# Designing a minibinder against a bacterial hydrolase

The target is a bacterial hydrolase: MPQIAYIDVDDTLVRSVGTKRIPMVGTIAHVRKMKEAGWVLYCWSSGGGDYAKDSAKELGIEECFVGFLPKPEVMIDDVSPEKWRTLTVIHPAEIK

The starting binder: SLPLTRRQMRRVARLLRREFRRAGQPATTAAQVIRHIRKITDAGFGVNAIIRLLRHLIRYFEKIGDAESRAIVRVLRAALRLVQRIRRQQ

Structure prediction before any mutation:
């Protein structure tokens, strides 16, 4: 069965230094490998779904994602995300 | 490797602010780099992750190669040297 991952934009796929939006090449390569492995990928951002899509296009990985979403301000769910047993959170610094 | 201590983070931040200012770069550029380092440290990652960050940024700006990018590289290399010295003392 396919696995689902949500991939953040800022400080995950791209970093800002001065006027430059610098690709985080390790994370980008990891996203490509997940796509190749059959993962179903969504890209999301506090900046909104259009920003997430534009960022993925800028980085050349738009085709890796099936959807682009804003991050929620509210979640209605009977289980807090911190307690989801199937969720793995990977920090970008873990990705070389 | 071990994370930067709060004192060591302050040393790195002071160096970055001073050197970016001397290089004519906006204070916001220094703040951005400091923030990236602080986020790694706050998440509990060691100085090796900071070294990887700094090396990646250096490689990026070296490829651009213009005067502004070369000035940024000089500052980033100074920060790299400080963090490497900190690692040696661990």
């Amino acid at each position: 069965m396919p696995q689902i991952a949500y991939i953040d934009v800022d400080d995950t796929l791209v970093r800002s230094v001065g006027t430059k939006r610098i690709p985080m090449v390790g994370t980008i390569a990891h996203v490509r490998k997940m796509k190749e492995a059959g993962w179903v990928l969504y890209c999301w951002s506090s900046g909104g779904g259009d920003y997430a899509k534009d960022s993925a296009k800028e980085l050349g990985i738009e085709e890796c994602f099936v959807g682009f979403l804003p991050k929620p301000e509210v979640m209605i769910d009977d289980v807090s995300p911190e307690k989801w047993r199937t969720l793995t959170v990977i920090h970008p610094a873990e990705i070389k | 490797s071990l994370p930067l201590t709060r004192r060591q983070m302050r040393r790195v931040a002071r160096l970055l602010r001073r050197e970016f200012r001397r290089a004519g770069q906006p204070a916001t550029t220094a703040a951005q780099v400091i923030r990236h380092i602080r986020k790694i440290t706050d998440a509990g990652f060691g100085v090796n992750a900071i070294i990887r960050l700094l090396r990646h940024l250096i490689r990026y700006f070296e490829k651009i190669g213009d005067a502004e990018s070369r000035a940024i590289v000089r500052v980033l290399r100074a920060a790299l040297r400080l963090v490497q010295r900190i690692r040696r003392q661990q």

All the structures and binding effects described here are computed predictions, and none has been measured.

## Where helices 2 and 3 meet the target's strands

The first design combines L53Y and Y60L on binder helix 3, and it is predicted to bind less tightly than the starting sequence, its parent. Tyrosine at 53 rests on target R15, as leucine did. At 60, however, the aromatic ring lay across target K20, I22 and P23, while leucine reaches only I22. That smaller footprint may explain the loss, though either mutation could be responsible.

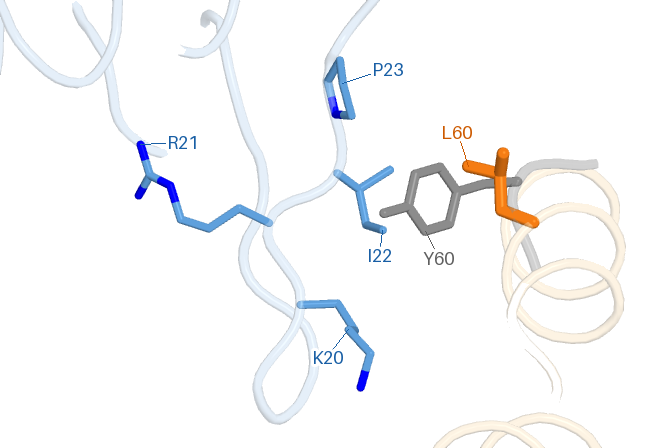
Y60L beside target K20, R21, I22 and P23, with the old side chain in gray, the new one in orange and target residues in blue. In every panel, a dashed line is a polar contact in that particular model; the text follows the consensus of the predictions, so the two can differ.

For Q32S with R35N, both on helix 2, the predicted change in binding is a large decrease. Serine keeps the hydrogen bond to the backbone of target G18 and still touches V17, but lets go of S16. Binder R35 formed a salt bridge with target D11, which the short, neutral asparagine cannot replace. The missing charge pair is a plausible cause, but the two effects can't be separated.

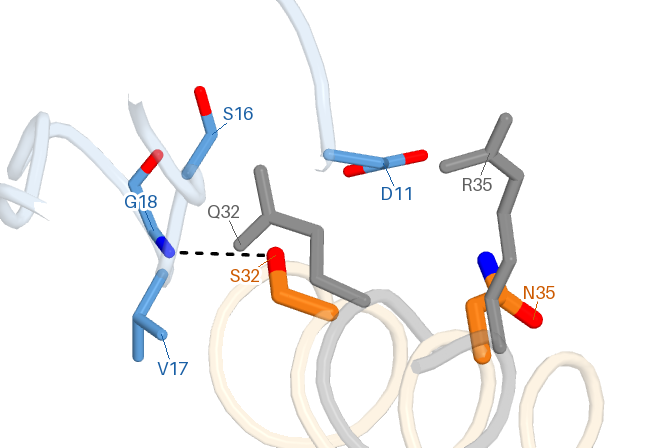
Q32S and R35N with target D11, S16, V17 and G18.

With Q32H alone, the computed verdict is no real difference. Like glutamine, histidine lies against target S16 and V17 and hydrogen-bonds to the G18 backbone, so one polar side chain seems able to stand in for the other. The parent stays.

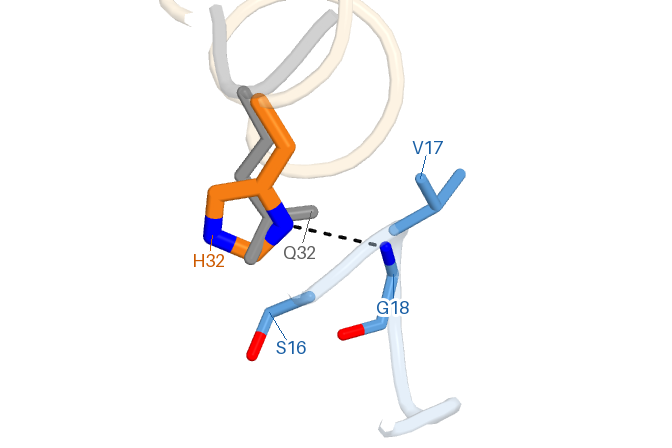
Q32H next to target S16, V17 and G18.

After R11E and H56N, modelled binding improves. Binder position 11, on helix 1, has no lasting contact with the target in either form. At 56, histidine hydrogen-bonded to the backbone of target P23 and leaned on V25, whereas asparagine bonds to the backbone of both. A compact amide may suit this exposed main chain, although R11E could contribute indirectly. This design becomes the parent.

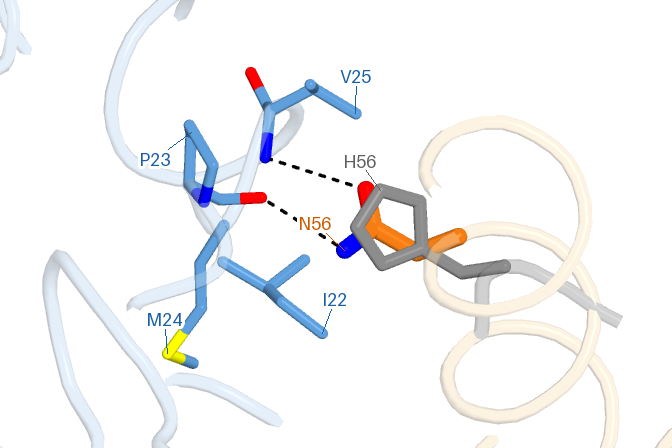
H56N alongside target I22, P23, M24 and V25.

V33P together with L53V is expected to weaken binding sharply. The new residues keep their partners, target V17 for position 33 and R15 for position 53, so the contacts say little about why. Proline lacks the backbone NH that a helix relies on, and valine favors helices less than leucine does, so the trouble may lie in the binder's own structure.

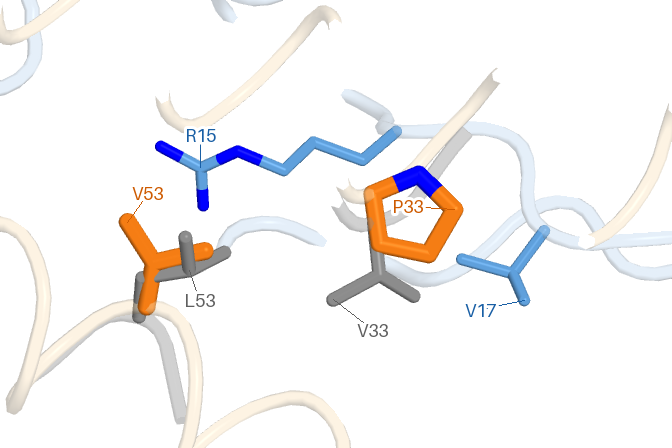
L53V and V33P with target R15 and V17.

The predicted consequence of Q32L is a large loss. Leucine still touches target V17, but its hydrocarbon side chain cannot form the hydrogen bond to the G18 backbone. Glutamine and histidine both make that bond, which suggests that this position needs a polar group.

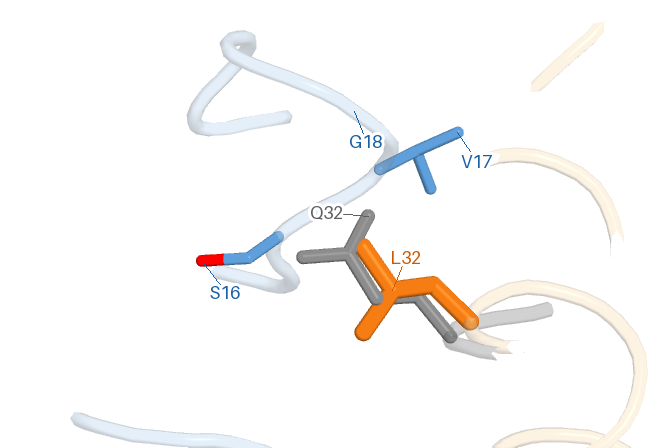
Q32L near target S16, V17 and G18.

## Helix 3 and the surface around target I22

The L57F variant is predicted to bind more tightly than the parent. Leucine sat against target V17 and I22, and phenylalanine keeps both while extending to R15. The broader ring probably fills this largely nonpolar patch more completely. L57F is carried forward.

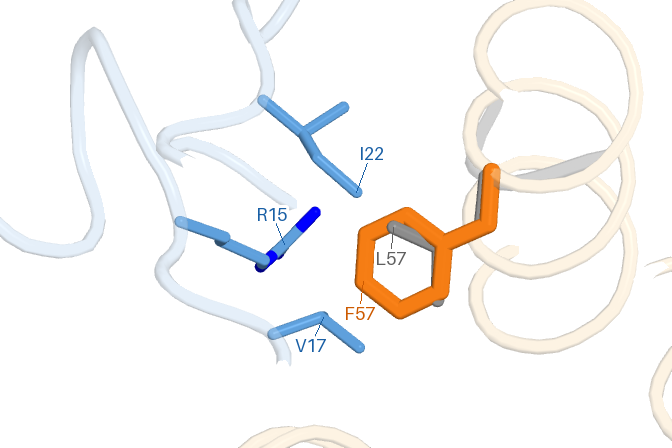
L57F among target R15, V17 and I22.

For N56H, the computed change in binding is a decrease. The restored histidine hydrogen-bonds to the backbone of target P23, as asparagine does in this parent, and adds contact with I22 and V25. More contact evidently need not help. Since E11 stays in place, this design isolates position 56 and supports asparagine as a source of the earlier gain.

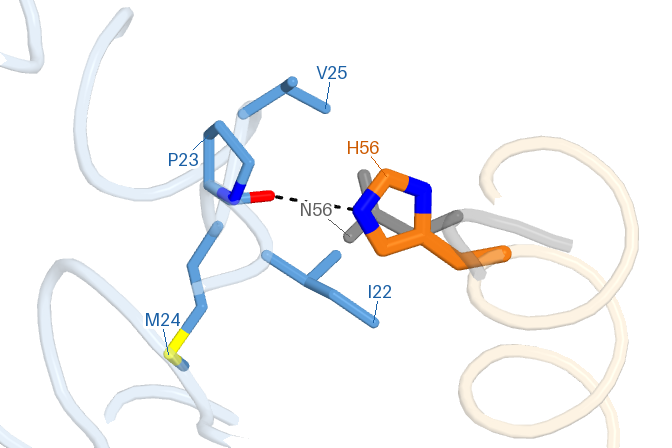
N56H beside target I22, P23, M24 and V25.

F61L comes out better in the prediction. Leucine gives up the ring's contact with target V17 but stays on K20 and I22. Elsewhere, binder H36 gains a hydrogen bond to target R15, and binder T29 and I40 meet target G18 and A93, although binder Y60 slips off K20. With phenylalanine now one turn away at 57, a smaller residue at 61 may let helix 2 settle more closely. This is the new parent.

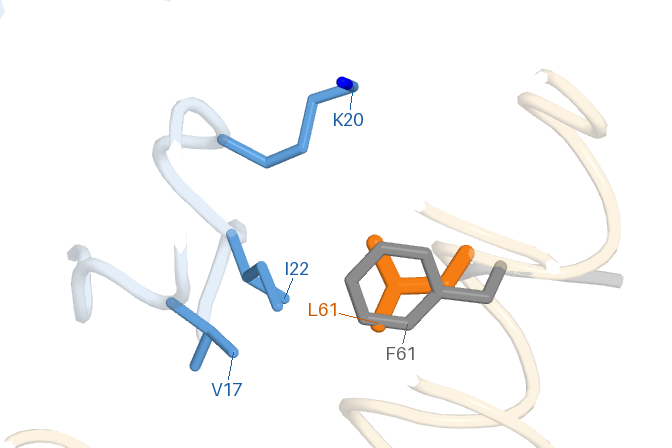
F61L with target V17, K20 and I22.

## The edges near target K20 and A93

After I64Q, modelled binding remains comparable. Isoleucine only grazes target K20, and glutamine makes no consistent contact, so there seems little to lose here. The salt bridge between binder E68 and target K20 also disappears, without evident cost. The parent keeps I64.

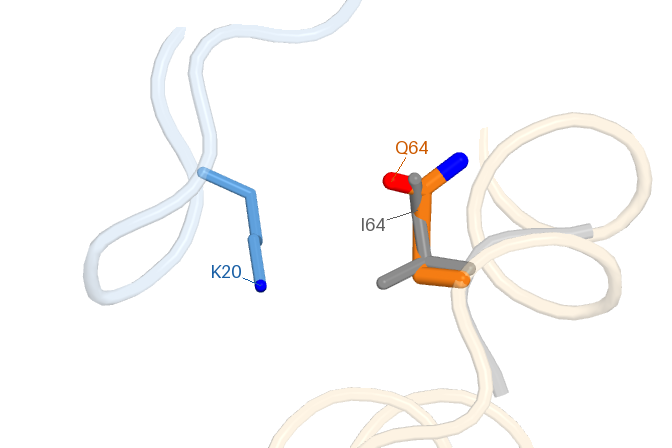
I64Q near target K20.

F45V, in the loop between helices 2 and 3, is expected to leave binding about as it is. Phenylalanine spans target H91, A93 and E94. Valine touches only A93, which binder A49 now also meets. The ring's wider coverage apparently adds little, and the parent is again unchanged.

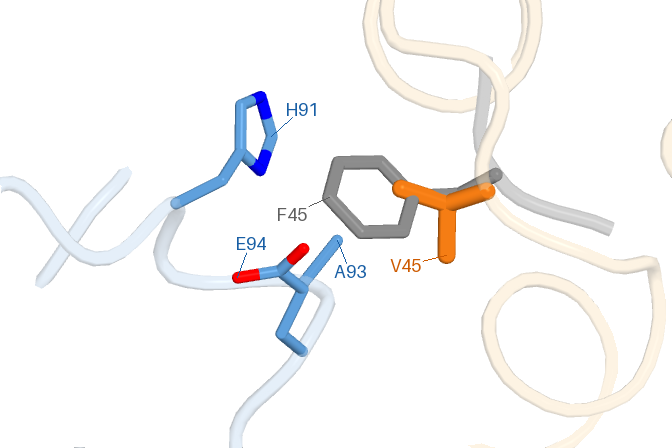
F45V against target H91, A93 and E94.

## Helices 3 and 4 around target T19 to P23

For E68F with I72L, both on helix 4, the predicted consequence is a large loss. In the parent, E68 hydrogen-bonds to the side chain and backbone of target T19 and pairs with K20, while I72 rests on target V17. The variant has no reliable bound structure, so its contacts can't be read. Phenylalanine offers no charge to complement the lysine, but I72L may share the blame.

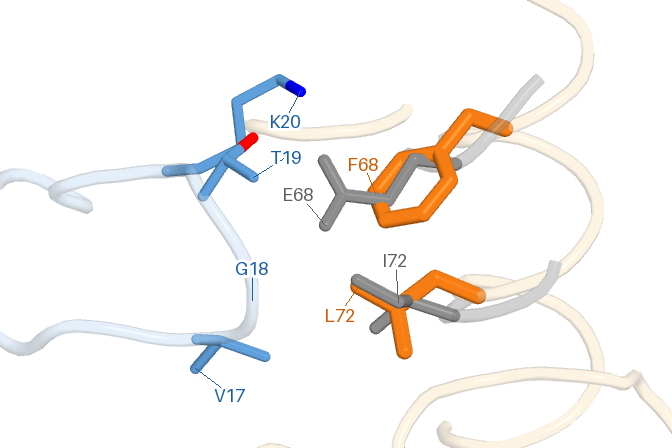
E68F and I72L laid onto the parent's pose, with target V17, G18, T19 and K20.

The variant carrying E68L and S69N is predicted to bind far less tightly than the parent. It too cannot be placed on the target with confidence. Binder S69 only brushed target K20, so removing the neighboring acid is the likelier cause, though this pair doesn't prove it.

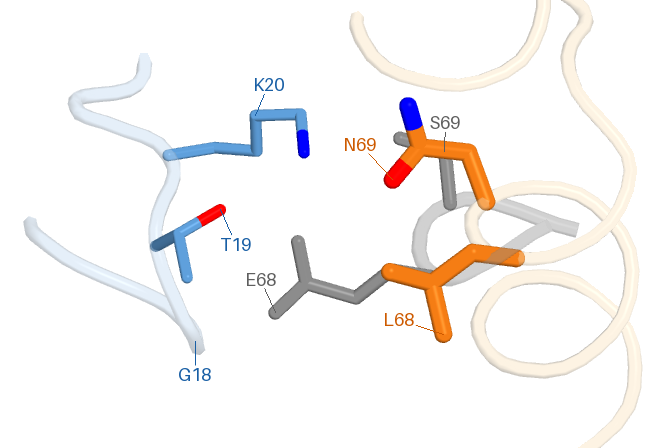
E68L and S69N superimposed on the parent's pose, near target G18, T19 and K20.

For R52Q with E68S, the computed change is a steep drop in binding. Serine loses the bonds to target T19 and hardly reaches K20. At 52, arginine hydrogen-bonded to the backbone of target A93 and lay against K96, whereas glutamine just skims K96. Helix 2 also loses contacts with target R15, H91 and A93. Both ends of the interface change, so neither mutation can be singled out.

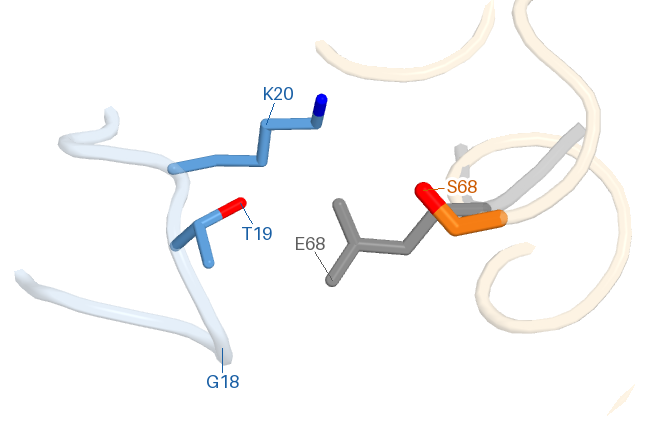
E68S beside target G18, T19 and K20.

With E68R alone, the predicted verdict is much worse. No dependable bound arrangement emerges, but this time position 68 is the only change. Arginine puts a positive charge where glutamate paired with target K20, so repulsion is a reasonable explanation.

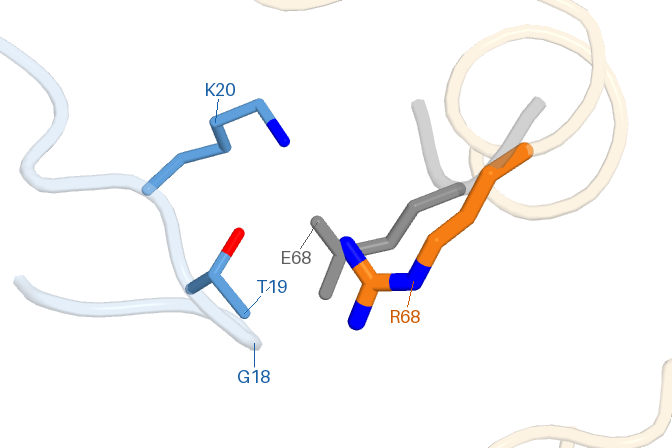
E68R overlaid on the parent's pose, with target G18, T19 and K20.

After A49L and Y60E, modelled binding deteriorates badly. Leucine presses on target A93, which alanine scarcely touched. Glutamate still meets target I22 and P23, but it sets a charge against nonpolar side chains that an aromatic ring covered. Binder V33 and I40 lose their contacts, and H36 loses its hydrogen bond to target R15. Crowding at 49 or poor chemistry at 60 could each account for this.

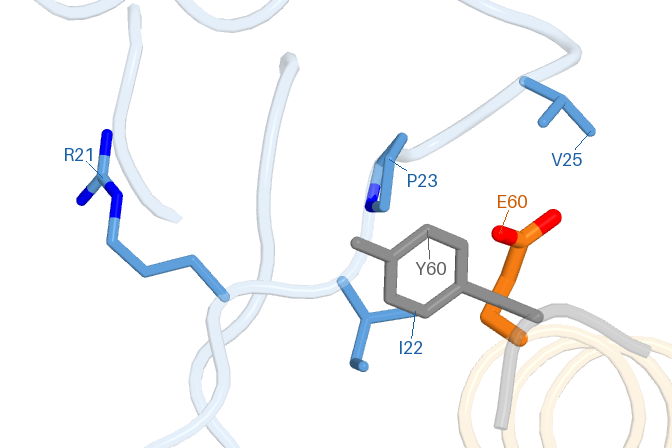
Y60E with target R21, I22, P23 and V25.

E68D is expected to leave binding roughly unchanged. The shorter aspartate holds none of glutamate's contacts with target T19 and K20 steadily, so those particular bonds appear dispensable. What it does keep is the negative charge, which every other substitution tried here removed. The parent retains E68.

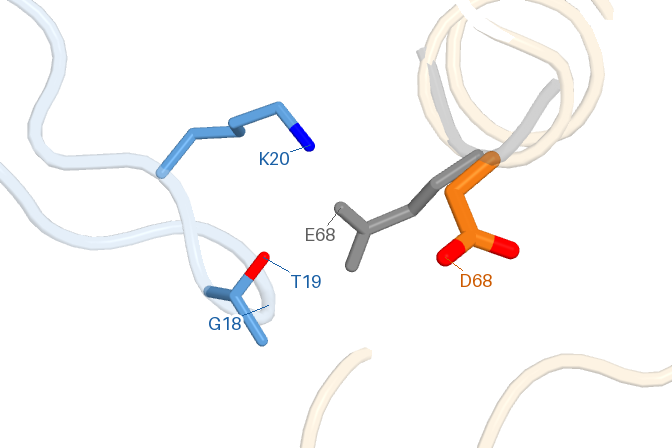
E68D near target G18, T19 and K20.

## What the hydrolase wants from a binder

The best design carries R11E, H56N, L57F and F61L. It has a confidently modelled interface and is predicted to bind far better than the starting sequence.

Its sequence is: SLPLTRRQMREVARLLRREFRRAGQPATTAAQVIRHIRKITDAGFGVNAIIRLLRNFIRYLEKIGDAESRAIVRVLRAALRLVQRIRRQQ

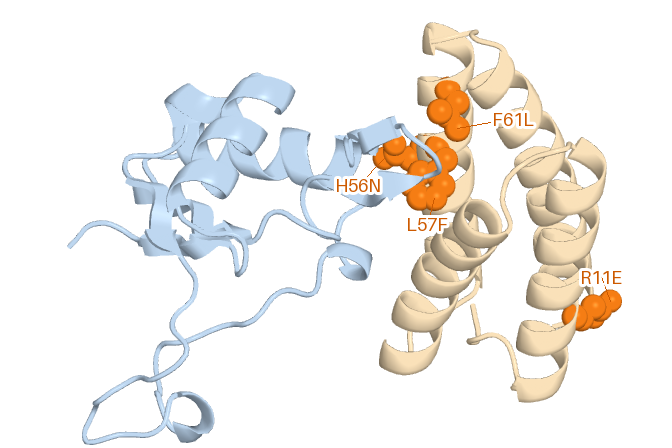
The final complex, with the target in pale blue, the binder in pale orange and the side chains that differ from the start as orange spheres.

The predictions favor a nonpolar center over target V17 and I22, with phenylalanine at binder position 57 and the smaller leucine at 61. They also lean toward keeping V33, L53 and Y60, although these were changed only in pairs.

Around that center, they favor polar side chains that meet the target's backbone: glutamine or histidine at 32 for G18, and asparagine at 56 for P23 and V25. They prefer complementary charge too, with an acid at 68 near target K20. Binder R35 and K39 pair with target D11, and binder R52 reaches the A93 backbone, but no design tests any of these three alone. Positions 45 and 64 each tolerate the substitution tried.

The clearest things to avoid are leucine at 32, a positive charge at 68 and, less severely, histidine at 56. Paired mutations also argue, more tentatively, against a neutral residue at 68, proline at 33, bulk at 49 and an acid at 60.